A minibinder for the helical Evansella target annotated as macrogolgin

The target is a protein from Evansella annotated as Golgi autoantigen, golgin subfamily b, macrogolgin (with transmembrane signal), 1; the stretch used here may be a single domain of it. Its binding site is built almost wholly from helices, and it poses a mixed chemical problem. Greasy side chains that favor burial sit among many acidic ones and a few basic ones. A binder must therefore cover the hydrophobic patches without placing the wrong charge beside them. The effects of all changes described here, like the structures themselves, were computed from modelled interfaces and have not been tested by experiment.

Target sequence: MNTSITHYMMNVKETVEEAQKELLDIKIIREYDPTEYSYAFKQLKELEEEASVLLETATPEEQVAIREARDLVLYTQEVMTRGI

The starting binder is a minibinder of 94 residues that meets these helices mainly with its strands and the loops between them.

Starting binder sequence: MSEKIIKKLAEILGVSEEYVEERILFALKDFAGNYRIFFFLEEEDGTEIPTSMILDPEKKIARLSYAKNGEEFVIEFPLDEVMKEEIDAYVESN

In silico complex, binder last:
């Protein structure tokens, strides 16, 4: 497996989980941490941009999962913008 | 991980359950309520290809997406309640 793609996928997991935690903290325990929230949002934006770079050199076989991970990143950004 | 999901993937892919289980990268539930599972498949020459599956509990379907030999494939199969309960438990434990 391409090491860059593996690192990307694990970064997506970690960042989406962090963003989800921040959103749920606001909704469920009414705790808002603006530093952590802003950091997670920034990381999601960087992951969106990184997916575009990876797709430029990815084989057709590799592109499917990269696009699916980017879709997850984009959806998470949308929820952070809209709120839950 | 979900035993029924692993068994179903092994059946679809023509591999052992251990093969599938060893290649899972992660699974999580998105805020739309869908489960996202990322793993890799091994080509005949040993090349590993990242692959994804999405499980939609409202439509009760699982969709496996991958590419082989330059062609994209989408395989859908029904998502039953046991699979949903197993993936719920897995995601909750992370």
């Amino acid at each position: 497996m391409n090491t860059s793609i593996t690192h990307y996928m694990m970064n997506v997991k970690e960042t989406v989980e962090e963003a989800q935690k921040e959103l749920l903290d606001i909704k469920i325990i009414r705790e808002y941490d603006p530093t952590e929230y802003s950091y997670a949002f920034k990381q999601l934006k960087e992951l969106e941009e990184e997916a575009s770079v990876l797709l430029e050199t990815a084989t057709p076989e590799e592109q499917v999962a990269i696009r699916e991970a980017r879709d997850l990143v984009l959806y998470t950004q949308e929820v952070m913008t809209r709120g839950i | 991980m979900s035993e029924k999901i692993i068994k179903k993937l092994a059946e679809i892919l023509g591999v052992s359950e251990e093969y599938v289980e060893e290649r899972i990268l992660f699974a999580l539930k998105d805020f739309a309520g869908n489960y996202r599972i990322f793993f890799f498949l091994e080509e005949e020459d040993g090349t590993e290809i990242p692959t994804s599956m999405i499980l939609d509990p409202e439509k009760k379907i699982a969709r496996l997406s991958y590419a082989k030999n330059g062609e994209e494939f989408v395989i859908e199969f029904p998502l039953d309640e046991v699979m949903k309960e197993e993936i719920d438990a897995y995601v909750e434990s992370n």

On the target, Met9, Val16, Leu23, Leu24, Leu72, Tyr75 and Val79 supply much of the hydrophobic surface, while Glu61, Glu62, Glu68 and Asp71 supply negative charge. In the starting model, binder Phe26, Leu28, Phe31 and Phe38 covered much of the greasy surface, and binder Arg36 reached toward the acidic part. The starting design served as the first baseline.

The first design carried the mutation F26K, in the first strand of the binder. It was predicted to be strongly deleterious. Phe26 had rested against target residues Met9 and Lys13, whereas the model could not place the lysine variant reliably on the target. A likely reason is that a second positive charge is unwelcome next to Lys13. The baseline stayed as it was.

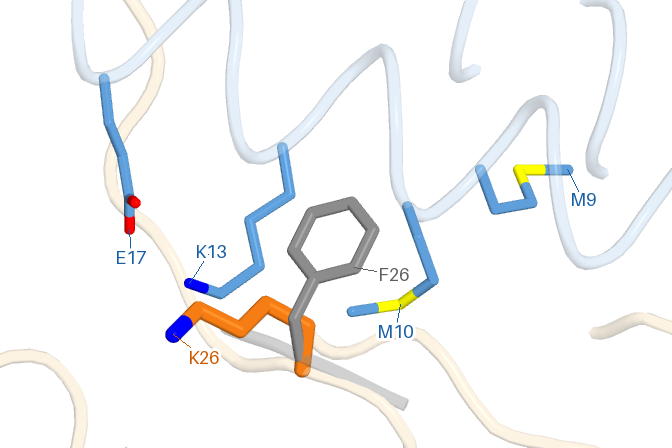
Close-up of F26K laid onto the earlier design's pose, with the old side chain in gray, the new one in orange, and target residues Met9, Met10, Lys13 and Glu17 in blue. The close-ups each come from a single predicted structure, whose polar contacts are dashed; some don't hold up in repeat predictions, and the text doesn't count them.

The next design tested E48N, in the third strand. Its predicted affinity was higher, and E48N was carried forward in the new baseline. Glu48 had used its side chain to hydrogen-bond the backbone of target Met1; Asn48 kept no lasting contact with the target. Elsewhere, binder Arg36 gained a salt bridge to target Asp71, and binder Leu41 came to lie against target Glu62. Removing a negative charge may suit so acidic a target, but the contacts alone do not settle the matter.

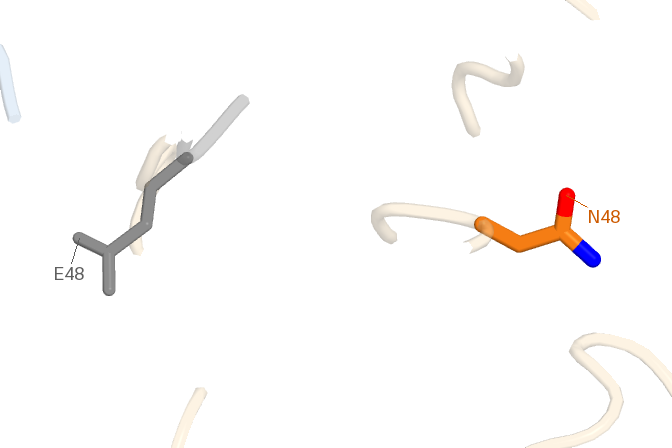
Close-up of E48N, with the old binder laid onto the new pose and no target residue close enough to be drawn.

F38L, in the second strand, was then made on the E48N baseline. By the score it was far inferior. Phe38 had covered target residues Glu68 and Ala69, while Leu38 turned up against Met9 and Ala65 instead. The Arg36 salt bridge to target Asp71 was lost as well. Leucine is hydrophobic too, so the loss of the larger aromatic ring is the probable cause. The baseline did not change.

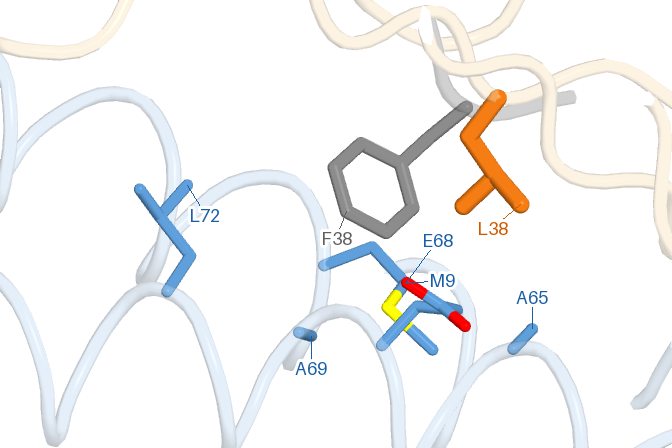
Close-up of F38L beside target residues Met9, Ala65, Glu68, Ala69 and Leu72.

The mutation A32M placed a longer side chain in the loop after the first strand. It was predicted to destabilize the complex, and the baseline was kept. Ala32 had touched target Tyr75 and hydrogen-bonded to it through its own backbone; Met32 still touched Tyr75, but that hydrogen bond was gone. The small alanine probably fits this spot better than the bulkier methionine.

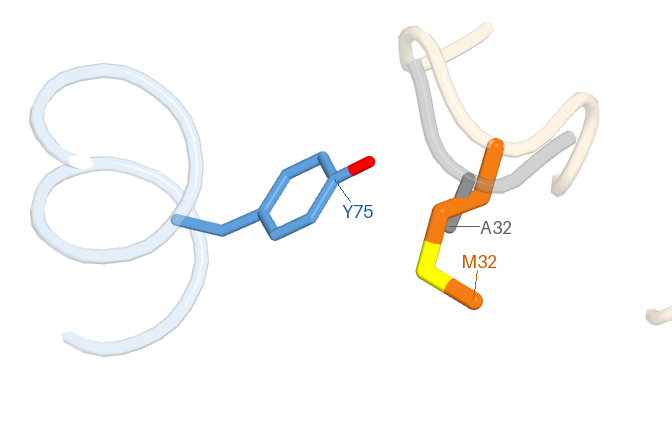
Close-up of A32M facing target Tyr75.

R36Y exchanged a basic residue of the second strand for an aromatic one. Predicted affinity decreased, so Arg36 remained in the baseline. Arg36 had paired with target Asp71 and also lain along target Leu72. Tyr36 preserved the contact with Leu72 but could not form the salt bridge. Losing a positive charge beside acidic residues offers a reasonable explanation.

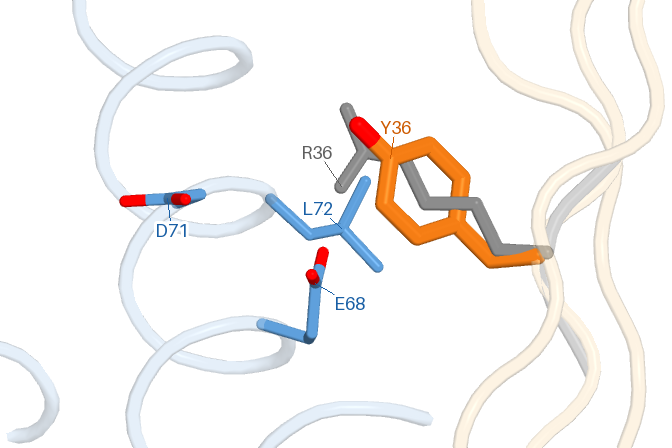
Close-up of R36Y near target residues Glu68, Asp71 and Leu72.

S65D was made in the fourth strand, where Ser65 had only a marginal contact with target Val64. This design was inferior by the score and was not carried forward. Asp65 brought a negative charge close to target Glu68, and repulsion between the two is the likely penalty. Binder Arg36 also shifted, giving up its salt bridge to Asp71 for a side-chain hydrogen bond to the backbone of Glu68.

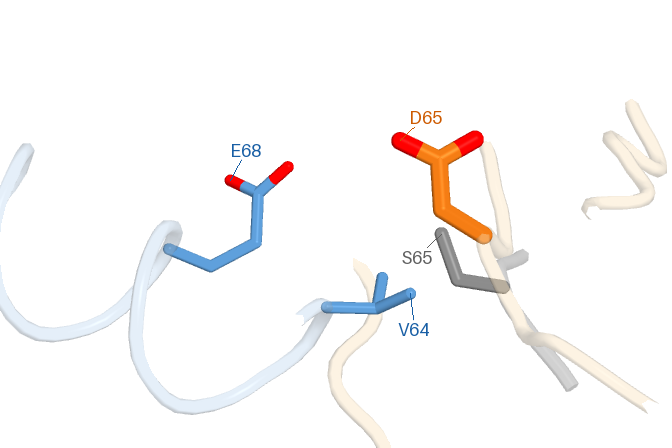
Close-up of S65D near target residues Val64 and Glu68.

Position 36 was changed again, this time with R36V. The mutation was predicted to be highly deleterious, and the baseline stood. Val36 held neither the salt bridge to target Asp71 nor the contact with target Leu72. New contacts from binder Phe38 to Met9 and Ala65, and from binder Ile49 to Glu61, did not make up for this. Valine is probably too short, and it has no charge to offer.

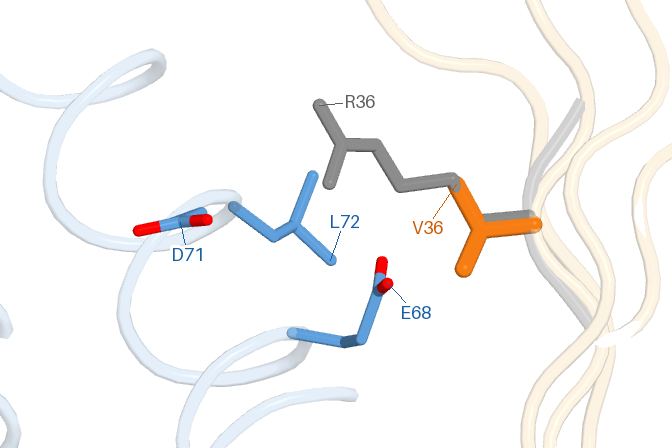
Close-up of R36V near target residues Glu68, Asp71 and Leu72.

F31W swapped one aromatic residue for a larger one in the loop after the first strand. It was predicted to stabilize the complex, and the baseline now held both E48N and F31W. Phe31 had been set among target residues Gln20, Leu23, Leu24 and Val79. Trp31 kept all four contacts and added a hydrogen bond from its backbone to Gln20. The broader aromatic surface may suit this greasy patch. The gain came even though the Ala32 backbone hydrogen bond to Tyr75 and the Arg36 salt bridge to Asp71 were both lost, so neither seems indispensable.

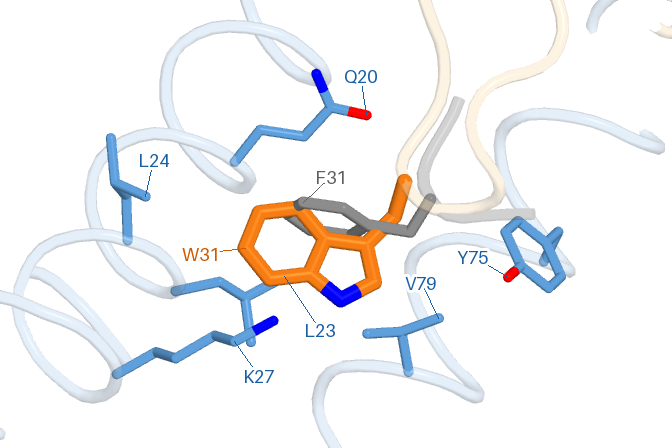
Close-up of F31W among target residues Gln20, Leu23, Leu24, Lys27, Tyr75 and Val79.

L25S, at the start of the binder's first strand, put a small polar side chain in place of a hydrophobic one. Its predicted affinity was lower than that of the baseline, which was retained. Leu25 had covered target residues Met9 and Met10, and Ser25 kept no stable contact with either. Serine presumably leaves these two methionines without a hydrophobic partner.

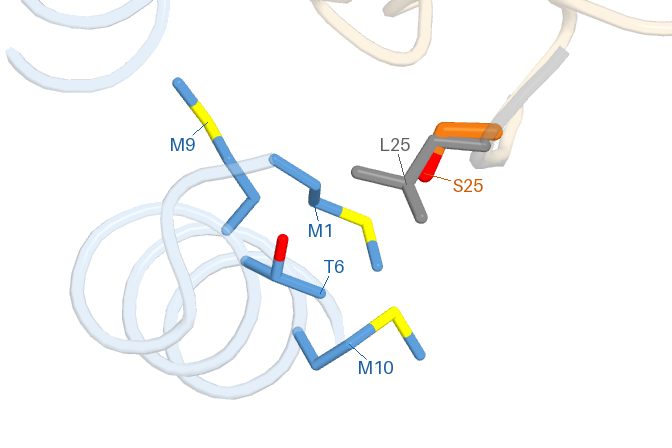
Close-up of L25S near target residues Met1, Thr6, Met9 and Met10.

F26I returned to the position facing target Met9 and Lys13. The result was a predicted loss of affinity, and Phe26 was kept. Ile26 touched Met9, Lys13 and also Met10, so its own contacts did not shrink. Binder Leu41, however, lost its packing against target residues Met1 and Glu62. The missing aromatic ring may matter here, although the contact list does not prove it.

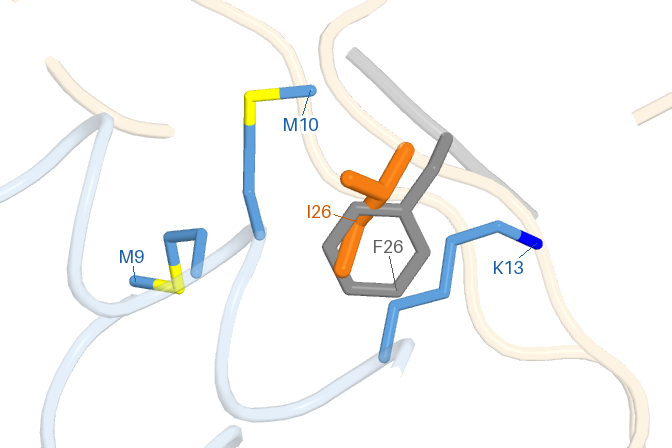
Close-up of F26I near target residues Met9, Met10 and Lys13.

F26V went one step smaller at the same place. It scored far below the baseline, which again was unchanged. Val26 reached the same three target residues as isoleucine had, Met9, Met10 and Lys13, and binder Leu41 again lost its packing against Met1 and Glu62. Since both variants kept their neighbors, the number of contacts is a poor guide at this position; reduced bulk is a plausible cause.

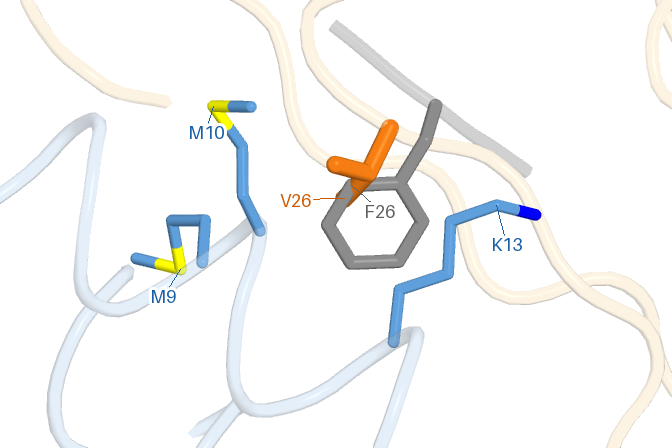
Close-up of F26V near target residues Met9, Met10 and Lys13.

G70M added a long side chain in the loop between the last two strands. It was predicted to be deleterious, and Gly70 stayed in the baseline. The glycine had only grazed target residues Pro60 and Glu61. Met70 lay against Pro60 and hydrogen-bonded to Glu61 through its backbone, so the design was worse despite a fuller local contact. Glycine is unusually flexible, and replacing it may have strained the loop.

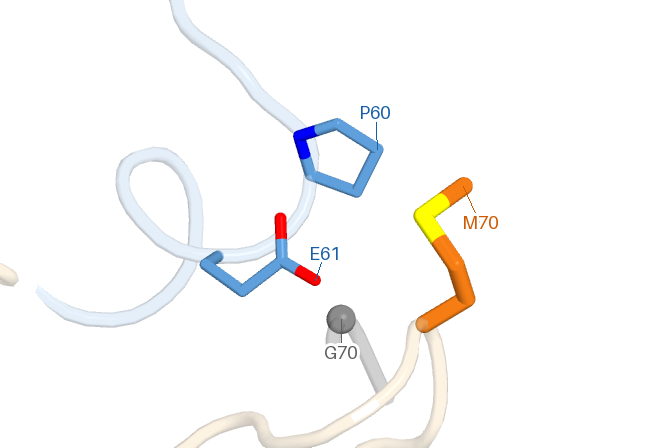
Close-up of G70M near target residues Pro60 and Glu61.

F26D tried an acidic side chain at position 26. The complex was predicted to be severely destabilized, and the baseline held. As with lysine, the model gave no reliable placement on the target. An aspartate might have been expected to attract target Lys13, but it probably cannot replace a large hydrophobic side chain next to Met9.

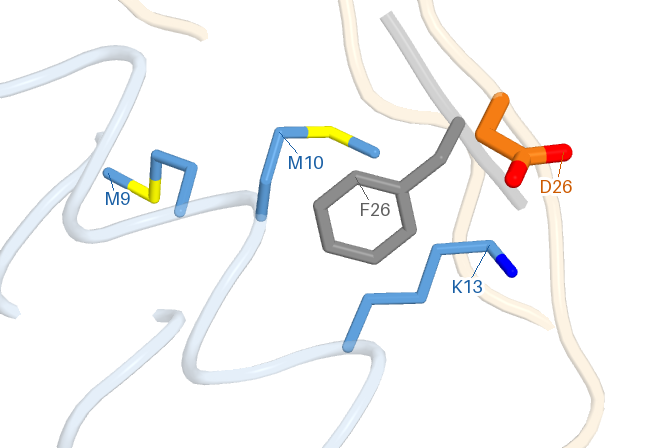
Close-up of F26D laid onto the earlier design's pose, near target residues Met9, Met10 and Lys13.

R63E reversed a charge in the fourth strand. It was predicted to be neutral, and with no improvement to carry forward, Arg63 stayed. Arg63 had formed a salt bridge to target Glu68, while Glu63 made no lasting contact with the target. That salt bridge therefore appears to add little to predicted affinity, perhaps because Glu63 can stay clear of the acidic surface.

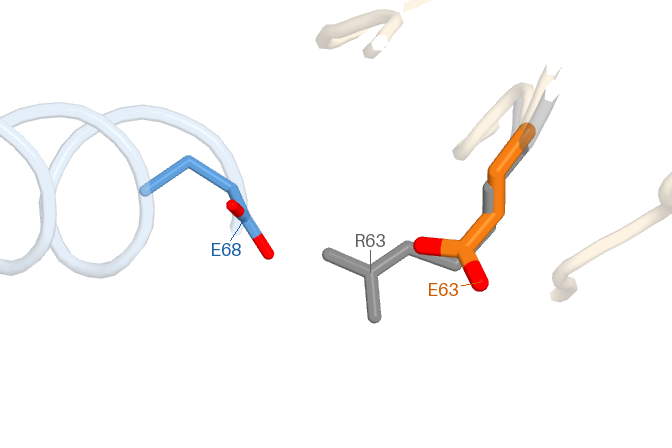
Close-up of R63E near target Glu68.

K29Y was made in the first strand. The design was inferior by the score, and Lys29 was retained. The hydrogen bond from the backbone of residue 29 to target Gln20 survived the change, as expected for a bond that does not use the side chain. Contacts were lost elsewhere, from binder Leu25 to Met10 and from binder Leu41 to Met1 and Glu62. Losing a positive charge opposite an acidic target may contribute, but the cause remains uncertain.

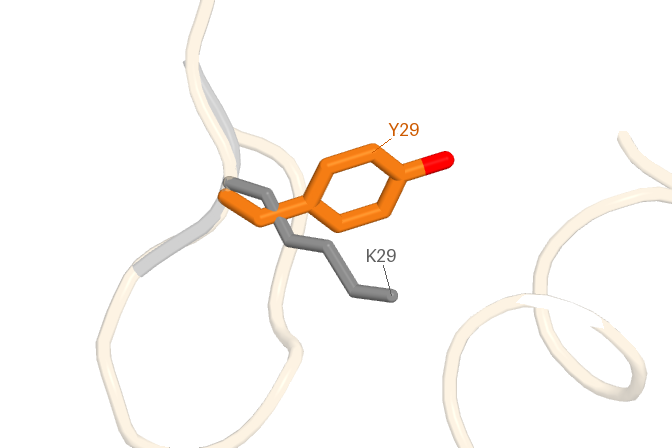
Close-up of K29Y, with no target residue close enough to be drawn.

E42D shortened an acidic side chain in the loop between the second and third strands. Predicted affinity fell, and the baseline was unaltered. Glu42 had made only a slight contact with target Met1, and Asp42 made none that lasted. The charge is the same in both, so the shorter reach could be responsible, but so small a contact does not really explain the result.

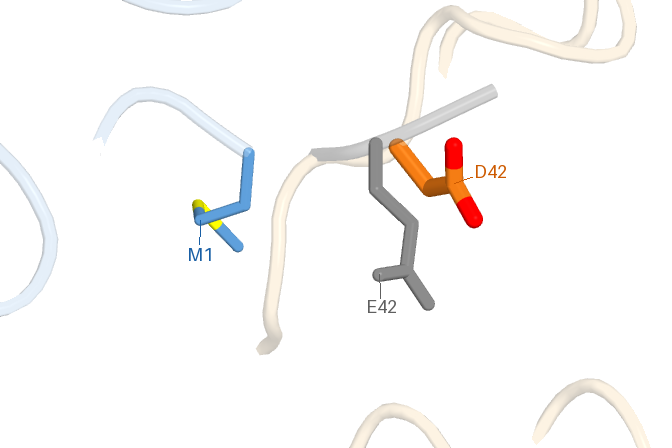
Close-up of E42D near target Met1.

R36S brought a small polar residue to position 36. It was predicted to be far worse than the baseline, which kept its arginine. By this stage Arg36 no longer paired with Asp71, but it still lay along target Leu72; Ser36 had little more than a trace of that contact. The backbone hydrogen bond from binder Trp31 to Gln20 was lost too. Serine is probably too short to cover Leu72.

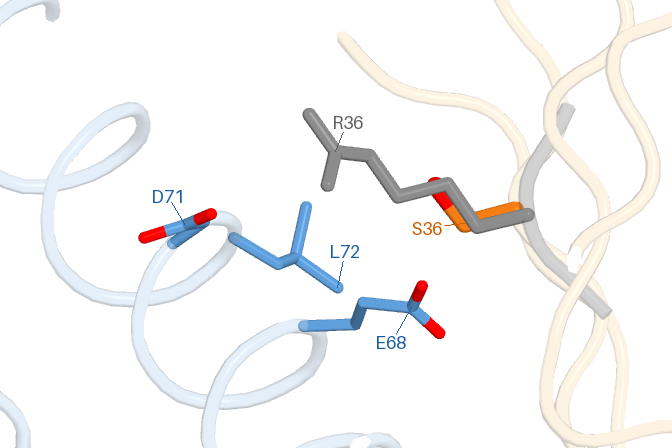
Close-up of R36S near target residues Glu68, Asp71 and Leu72.

L41V trimmed a hydrophobic side chain in the loop after the second strand. It was predicted to lower affinity, so Leu41 was kept. Leu41 had shared a backbone-to-backbone hydrogen bond with target Met1 and rested against Met1 and Glu62. Val41 held none of these contacts. New ones from binder Phe38, Ile49 and Pro50 did not compensate, and the shorter side chain probably reaches too little of the target.

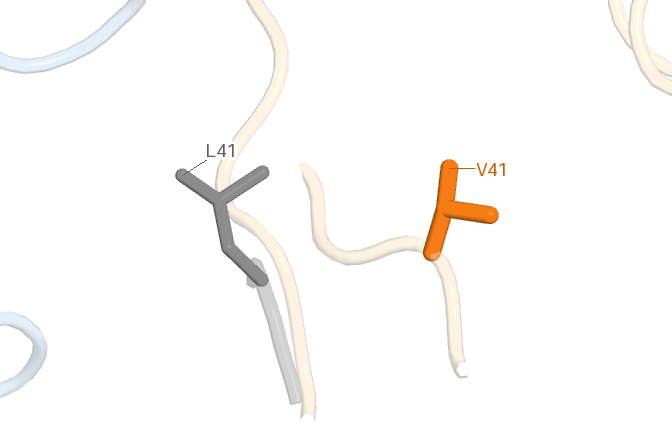
Close-up of L41V, with the old binder laid onto the new pose and no target residue close enough to be drawn.

The best design overall was the starting binder with E48N + F31W, and its predicted affinity was higher than that of the start.

Sequence of the best design: MSEKIIKKLAEILGVSEEYVEERILFALKDWAGNYRIFFFLEEEDGTNIPTSMILDPEKKIARLSYAKNGEEFVIEFPLDEVMKEEIDAYVESN

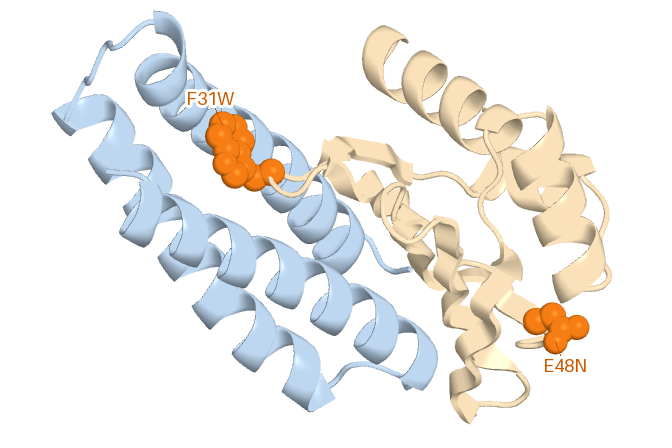
The whole complex, with the target in pale blue, the binder in pale orange, and the changed side chains Trp31 and Asn48 as orange spheres.

The predictions favor a binder that meets this target with large hydrophobic side chains at a few fixed places. Position 26 wants phenylalanine against target Met9 and Lys13: isoleucine was worse, valine much worse, and either charge ruinous in the model. Position 38 also favors phenylalanine over leucine. Position 31 wants a broad aromatic residue among Leu23, Leu24 and Val79, with tryptophan ahead of phenylalanine. Leucine is favored at 25, over the target's methionines, and at 41, beside Met1.

Position 36 calls for arginine, which combines reach along Leu72 with a positive charge near Asp71. Tyrosine, which kept the Leu72 contact, lost less than valine or serine did. The salt bridge itself seems optional, since the better F31W design did without it. Lysine at 29 was better than tyrosine, for reasons that remain unclear.

Small residues are favored where the binder comes close without needing to fill space: alanine at 32 and glycine at 70, where methionine was worse each time. It also seems wise to avoid new negative charge near Glu68, as S65D suggests, though R63E shows that the penalty depends on position. Asparagine was preferred to glutamate at 48, while glutamate was preferred to aspartate at 42. More broadly, several designs gained contacts and still scored worse, so a contact count should not be used alone to choose the next mutation.